# Designing a nanobody against a DUF3168 protein

A glutamate flanked by arginines marks the site on our target, the DUF3168 domain-containing protein from Actinomyces sp. A binder arriving at this helix has to accommodate both charges at once.

Target sequence: MNAITQTRKLVQSRLREAELRAVDYEPDRLSTPQVVIGAGSPYLQQGETFSTDTLNLRLVCIAQNGPDYQVQRDIDEMIIKVTDVLAGIPQVQTYQVNAPMTLVAENFTAPAVEITTTITIERT

Starting nanobody: QVQLQESGGGLVQAGGSLRLSCVASGRTLSDEDVVWFRQAPGKERKFVAAIIDEVTDYAESVKGRFTISRDNAKNTVHLQMNSLKPEDTAVYYCHSYDDDGDDDYWGKGTQVTVSS

Folding the sequences together gives this model.
Amino acid sequence: MNAITQTRKLVQSRLREAELRAVDYEPDRLSTPQVVIGAGSPYLQQGETFSTDTLNLRLVCIAQNGPDYQVQRDIDEMIIKVTDVLAGIPQVQTYQVNAPMTLVAENFTAPAVEITTTITIERT
Amino acid sequence: QVQLQESGGGLVQAGGSLRLSCVASGRTLSDEDVVWFRQAPGKERKFVAAIIDEVTDYAESVKGRFTISRDNAKNTVHLQMNSLKPEDTAVYYCHSYDDDGDDDYWGKGTQVTVSS
């Protein structure tokens, strides 16, 4: 398993250990709440050493639809849970929480927030 | 259609061992991530151990004492619990996601009681 796949799986496993539904692909159907692990931009960058690179991931945290006050609370709870998970991963350099948004897809809309993260990976 | 069932709980003296099993019906667990959680009375449910794509992880409180393993031939995930302490007393749940990631599944739980 290559270093990129290993890192995506690590993030997925740590989210699942925190009782968050986490998937490594965009689902056809929406189970809410959940976190979709996607590629960041840029996806892979050369690291500071020959043996490391920097992987950027985009975590789309999707909440359940509901009244505005409940959605705001649920989004904030997801933010805290996800950022706590990322803070516990030693390879994570940084993360950023973007403004909450409405995710619009062909067959659904849902409240969401994007969290981007930068992770050091080892090349062997 | 898909059902998870835990087994192997019971009463054991401190220092003893138990082996929990999580079995799925209606699908295989070989493609699934499985996480064990536990919940003591009046407390929040807490992570115990995970096996995700053959990679294992453990809560700090159980490292070195508990071992999670997968038996694909029997479609079973095991949690071997050694050197049990009274603090390990809880209902233990296994949890998995389906192949598509559309749903997640919980077992009903198995009671583990460790007496001093």

Every effect below comes from comparing predicted interfaces, so structures and outcomes alike are computed, not measured. Numbering runs sequentially along each chain, without an antibody scheme.

The glutamate is target E17, and binder F37, F47, A50 and D57 gather around it in the starting model. CDR3 reaches target R16, R21 and R29. Each design modifies the incumbent, the best nanobody so far, and its changes carry forward only if it takes that place.

## Design 1: D33E, Y97L, D102Q

Binder D33 and D102 form salt bridges with target R16 and R29, respectively. Binder Y97 lies against target R16 and R21 and hydrogen-bonds to the L20 backbone. Predicted affinity falls. No reliable pose emerges, and the loss cannot be assigned to any one change.

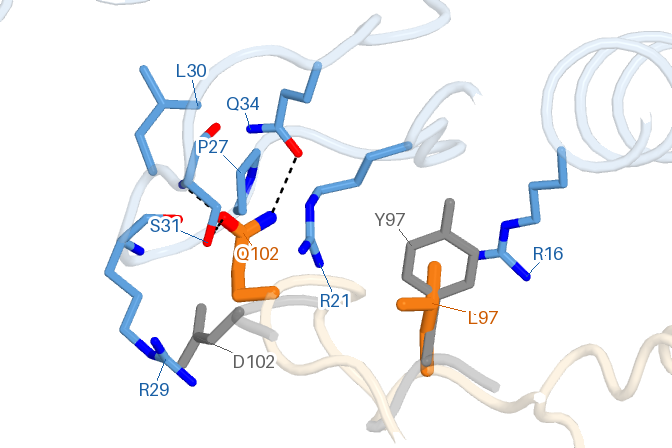
D102Q and Y97L, with old side chains in gray, new ones in orange and target residues, including R16, R21 and R29, in blue. Throughout, dashed lines are the polar contacts of just the one model drawn; the discussion ignores those that don't recur across predictions.

## Design 2: D33E, I52Y

D33, in CDR1, pairs with target R16, while I52, in CDR2, rests on target S13. The predicted effect is strongly negative, and the binder's placement becomes uncertain. Both replacements are larger, so crowding against the helix is possible.

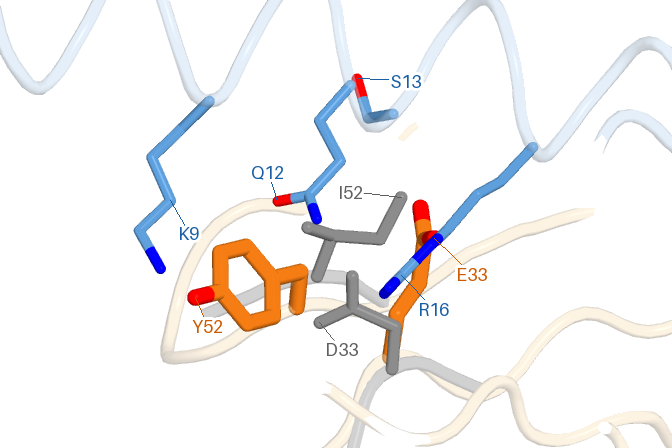
I52Y and D33E overlaid on the earlier pose, near target K9, S13 and R16.

## Design 3: G101R

In CDR3, G101 hydrogen-bonds through its backbone to target R21. Predicted affinity holds about level, and the incumbent stays. The arginine finds no lasting partner, but binder D99 gains a salt bridge to target R16, perhaps offsetting the lost bond.

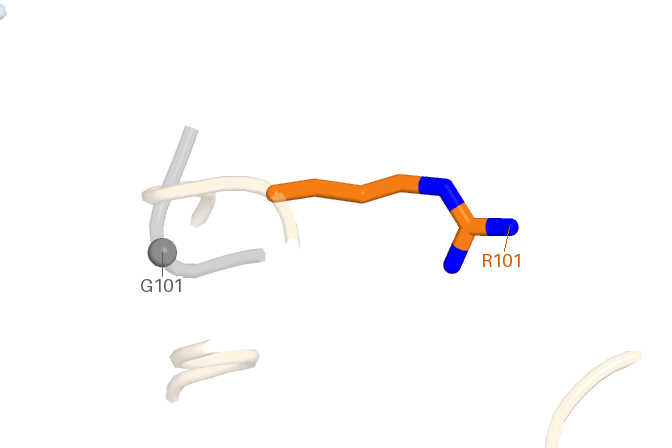
G101R, with the old binder overlaid on the new pose and no target residue close enough to draw.

## Design 4: D57K

D57, in CDR2, forms a salt bridge with target R14 while touching the like-charged E17. With lysine here, predicted affinity falls sharply. There is no dependable pose, but a long, positive side chain may fit poorly beside R14, whatever its attraction to E17.

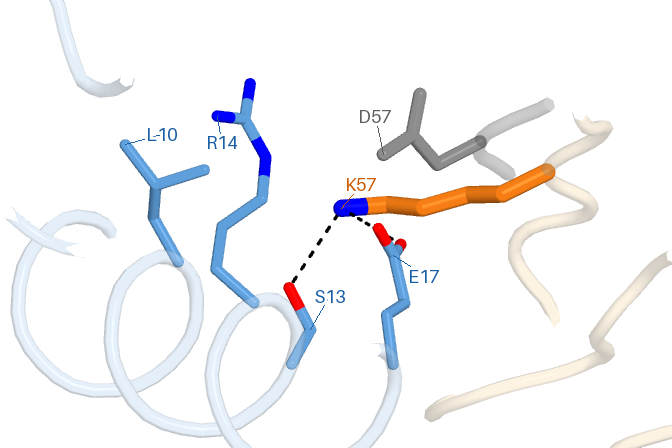
D57K beside target S13, R14 and E17.

## Design 5: D33T, A50S, D102N

Binder D33 pairs with target R16, and A50 touches target E17. Binder D102 pairs with target R29 and bonds through its backbone to R21 and S31. The predicted effect is positive, making this the incumbent.

T33 now hydrogen-bonds to target R16, and S50 to target E17. N102 rests on target P27, bonds to Q34 and the R29 backbone, and keeps the S31 bond. Binder I52 loses its packing on target S13, and G101 its bond to target R21. Well-placed neutral polar groups may repay the lost salt bridges, though the credit belongs to the set.

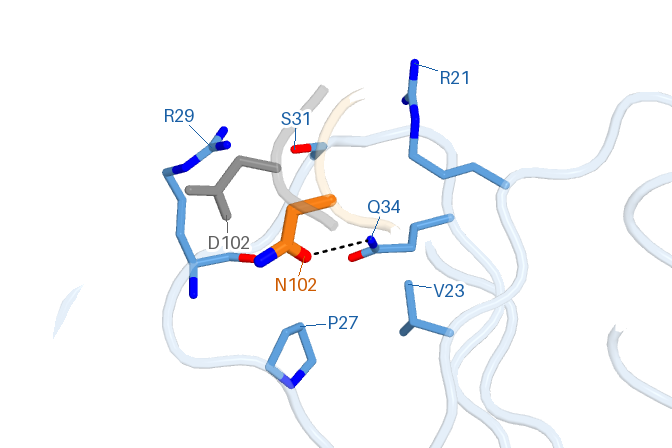
D102N among target P27, R29, S31 and Q34.

## Design 6: S50G, Y97F, D100E

Binder S50 bonds to target E17 and Y97 to the target L20 backbone, while D100 has no regular partner. Predicted affinity falls a long way. G50 loses hold of the target, F97 retains only its packing on R16, and E100 stays unengaged. Removing the hydrogen-bonding hydroxyls is the likely cost.

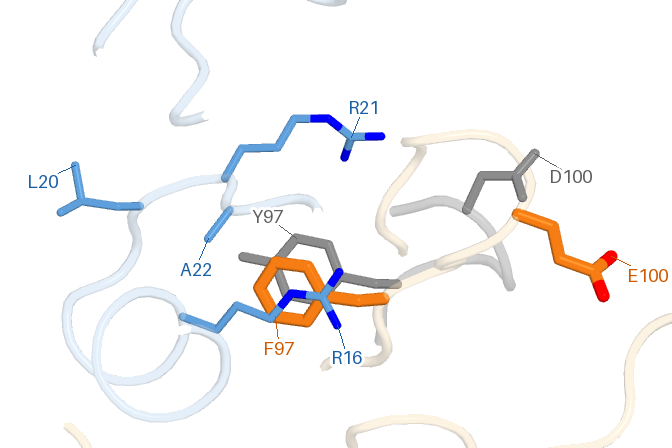
Y97F and D100E near target R16, L20 and R21.

## Design 7: I52L, D57S, D103Q

Binder I52 only grazes target K9 and S13, while D57 and D103 pair with target R14 and R29, respectively. The predicted effect is roughly neutral, so the incumbent remains.

L52 settles against target K9, and S57 hydrogen-bonds to target E17. Q103 makes no persistent contact, and the bonds from Y97 to target L20 and from N102 to target S31 disappear. Gains and losses may cancel.

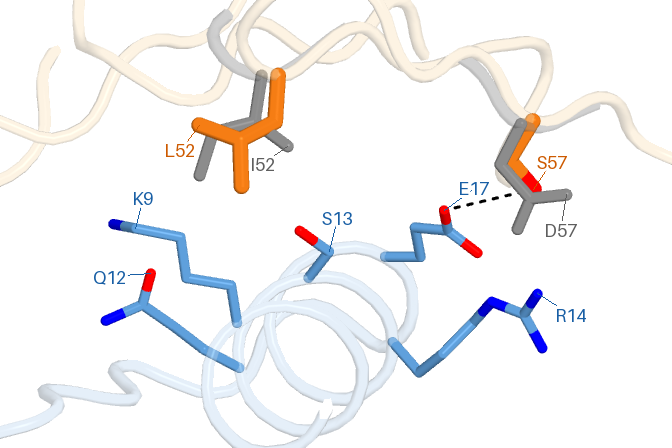
D57S and I52L beside target K9, R14 and E17.

## Design 8: D57Q

The aspartate between target R14 and E17 becomes a longer, neutral amide. Predicted affinity falls steeply, leaving the pose unresolved. Relieving the repulsion from E17 apparently cannot make up for the extra length and the missing charge.

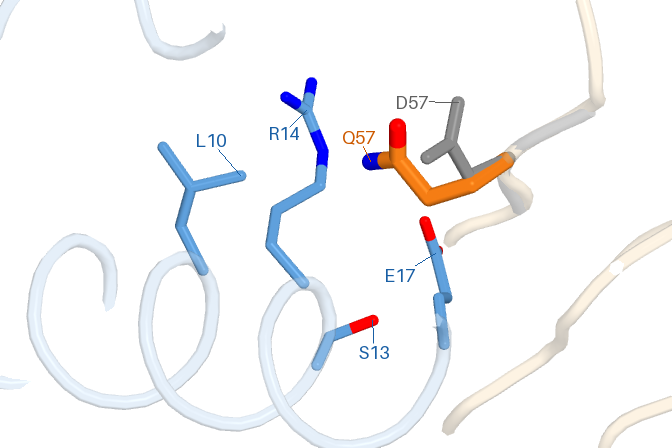
D57Q overlaid on the earlier pose, near target R14 and E17.

## Design 9: S50Y

Binder S50 touches target E17 and hydrogen-bonds to it. Tyrosine has a large negative predicted effect, with no trustworthy placement of the binder. It still offers a hydroxyl, but its ring probably needs more room than the helix allows.

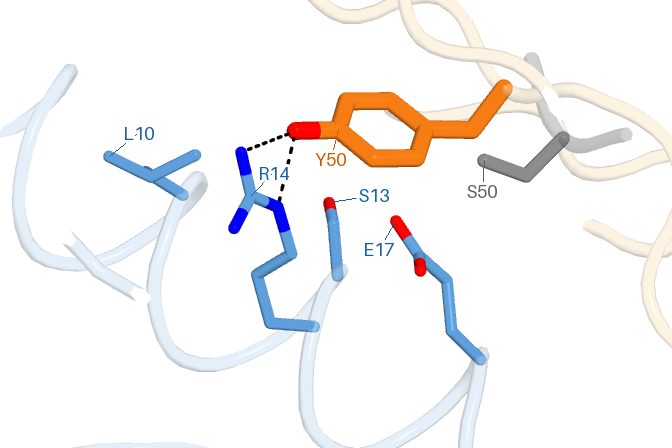
S50Y facing target S13, R14 and E17.

## Design 10: N102K

Binder N102 engages target P27, R29, S31 and Q34. On changing it to lysine, predicted affinity falls. K102 forms a salt bridge with target D28 and a backbone bond to R21, while binder Y97 loses its bond to target L20. The new charge pair seems worth less than the network it displaces.

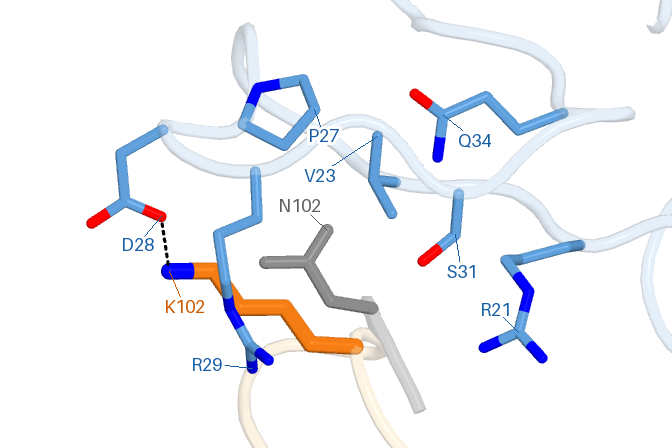
N102K among target R21, P27, D28 and Q34.

## Design 11: D57L, D103E

Binder D57 and D103 form salt bridges with target R14 and R29, respectively. The predicted effect is heavily negative, and no clear pose results. Leucine may be ill suited to charged surroundings, though the longer acid at 103 could also contribute.

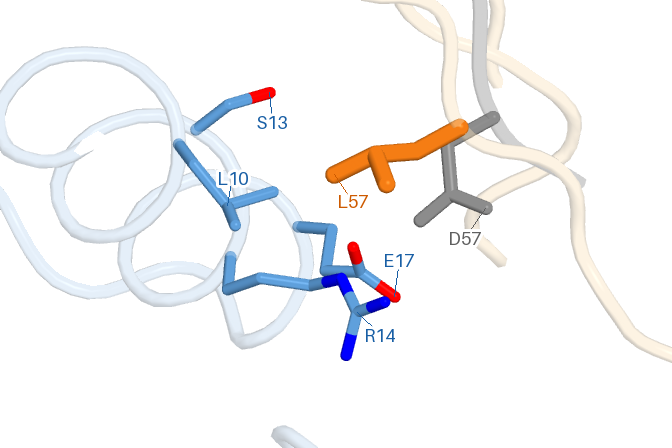
D57L near target R14 and E17.

## Design 12: D57R, Y97E

D57 pairs with target R14, and Y97 spans target R16, L20 and R21. Predicted affinity falls markedly. Without a credible pose, we can only infer that arginine crowds or repels R14, or that glutamate cannot replace the tyrosine's broad surface.

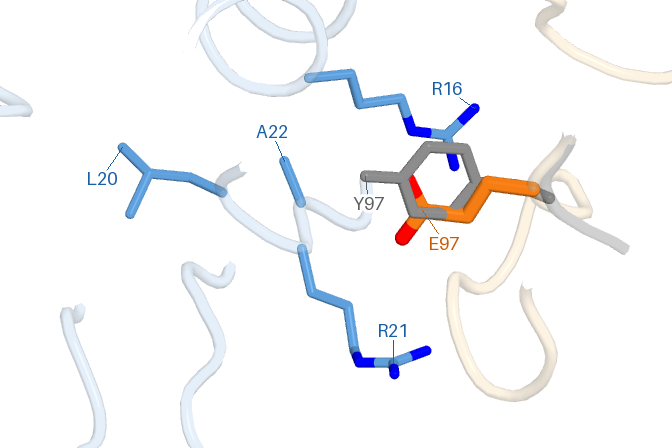
Y97E near target R16, L20 and R21.

## Design 13: Y97T

Here only Y97 changes, the binder residue that lies along target R16 and R21 and bonds to the L20 backbone. The predicted effect is strongly negative.

T97 touches only R16, and binder N102 loses its contacts with target P27 and S31. Binder I52, D57 and D98 gain contacts with target K9, R14 and R16, respectively, without making up the difference. Tyrosine's reach may help hold CDR3 in place.

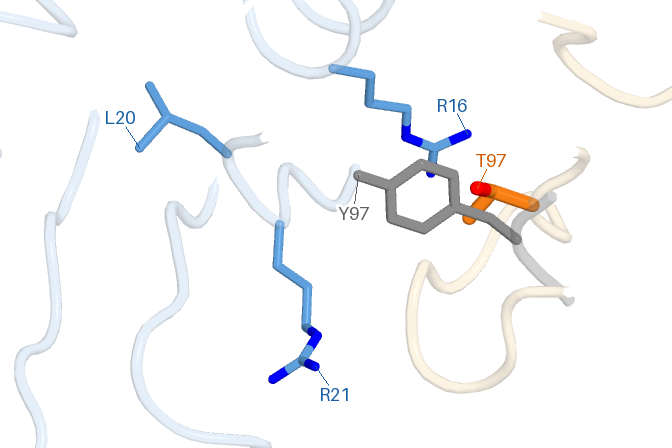
Y97T beside target R16, L20 and R21.

## Design 14: D57T

A small, branched alcohol replaces the aspartate that contacts target R14 and E17. Predicted affinity falls greatly, and the pose is uncertain. Serine is tolerated alongside the other changes in design 7, so threonine's extra methyl may add to the cost of losing the salt bridge.

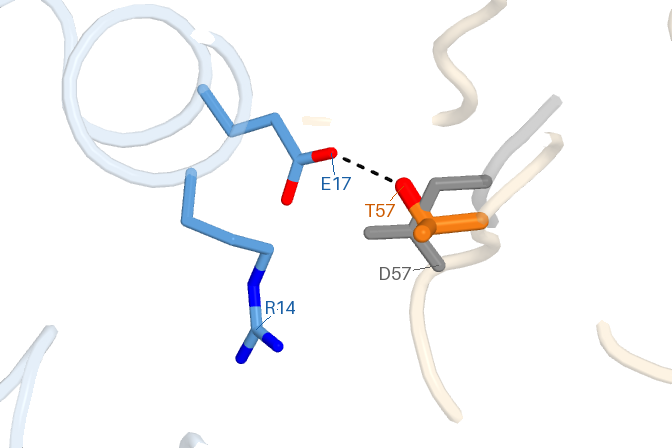
D57T beside target R14 and E17.

## Design 15: I52L

Binder I52 makes only glancing contact with target K9 and S13. Predicted affinity rises, and this design becomes the incumbent. L52 lies against K9, probably because branching farther from the backbone helps it meet the lysine's hydrocarbon stem. This suggests that the other changes in design 7 together carry a cost.

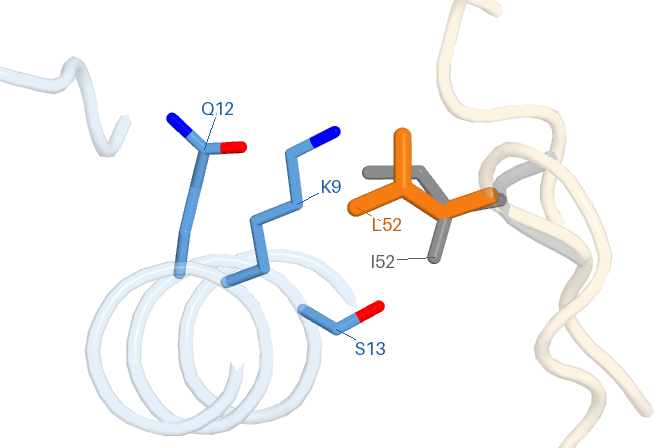
I52L near target K9, Q12 and S13.

## Design 16: L52I, D99I

Binder L52 rests on target K9, and D99, in CDR3, forms a salt bridge with target R16. The predicted effect is large and negative. I52 still reaches K9, but I99 has no stable contact. Undoing the previous gain probably explains part of the fall, and the lost bridge may explain the rest.

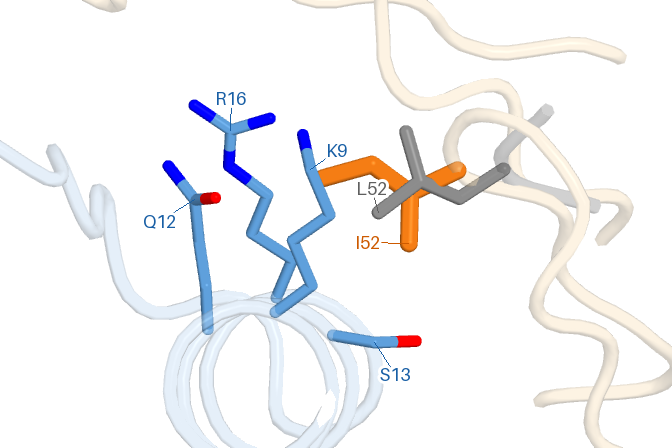
L52I near target K9, S13 and R16.

## Design 17: S30G, G101R

Neither S30, in CDR1, nor G101, in CDR3, contacts the target consistently. Predicted affinity rises, giving a new incumbent. G30 remains unengaged, while the backbones of R101 and N102 gain hydrogen bonds to target R29.

Because these bonds use the main chain, the benefit may lie in loop shape. G101R alone is neutral in design 3, on a different background, so neither change can claim the gain.

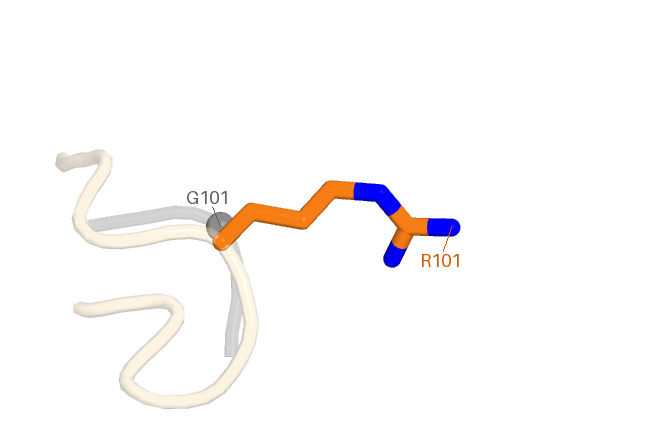
G101R, with no target residue near enough to be shown.

## Design 18: N102Y, D104E

Binder N102 contacts target P27, R29 and Q34, while D104 lies against target R21 in a salt bridge. Predicted affinity falls sharply.

Y102 covers target P27 and R29 and bonds to R21 and the D28 backbone. However, E104 only brushes R21, and binder D103 loses its bridge to R29. The larger residues may push the loop's acids out of register.

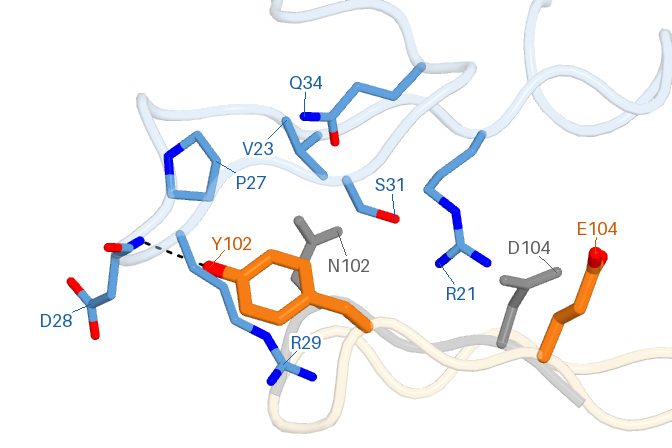
N102Y and D104E among target R21, P27, D28 and R29.

## Design 19: D57W, Y97S, D99E

Binder D57 and D99 pair with target R14 and R16, respectively, and Y97 spans target R16, L20 and R21. The predicted effect is severely negative. No convincing pose remains, so contacts cannot tell us which change matters most.

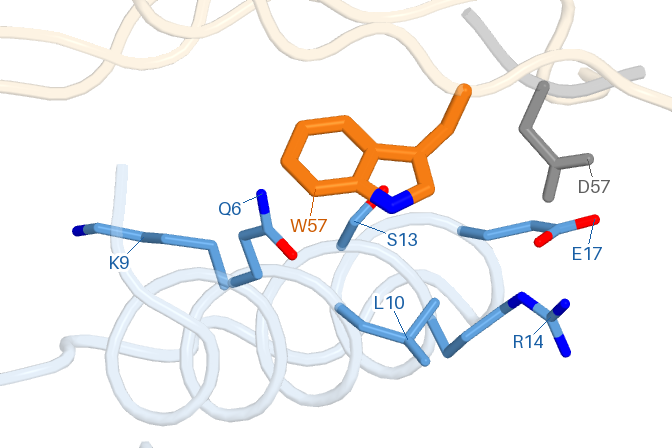
D57W near target L10, S13, R14 and E17.

## What this target wants from a binder

Design 17 is the best overall, with predicted affinity far above the start and a confidently modelled interface. It carries S30G, D33T, A50S, I52L, G101R and D102N.

Final nanobody: QVQLQESGGGLVQAGGSLRLSCVASGRTLGDETVVWFRQAPGKERKFVASILDEVTDYAESVKGRFTISRDNAKNTVHLQMNSLKPEDTAVYYCHSYDDDRNDDYWGKGTQVTVSS

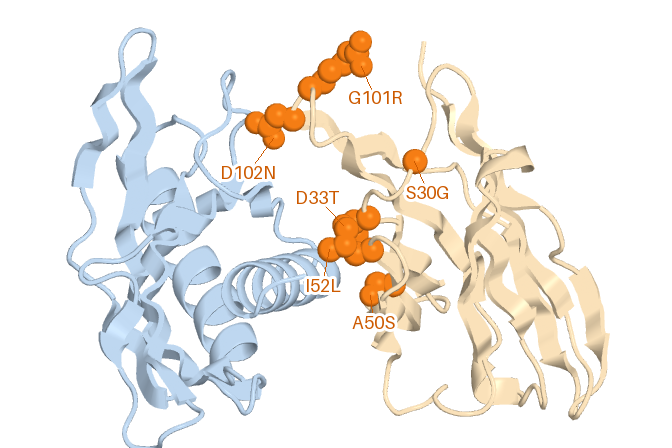
The final complex, with the target in pale blue, the binder in pale orange and side chains that differ from the start as orange spheres.

Along the helix, the predictions favor short polar side chains: binder T33 at target R16, S50 at E17 and D57 at R14. Leucine at binder position 52 suits target K9. Framework residues F37, R45, F47 and W106 meet target E17 or E19, though no design tests them.

In CDR3, the predictions favor tyrosine at 97, with its ring against target R16 and R21 and a hydrogen bond to L20. Asparagine at 102 fits target P27, R29 and Q34, while binder aspartates 99, 103 and 104 pair with target R16, R29 and R21, respectively.

They disfavor bulk at binder position 50, a small residue at 97 and lysine at 102. Position 57 is especially demanding: every design that replaces its aspartate suffers a large predicted loss, except the one with serine, where other changes may compensate. A like charge near target E17 looks like a flaw, yet the predictions favor keeping it.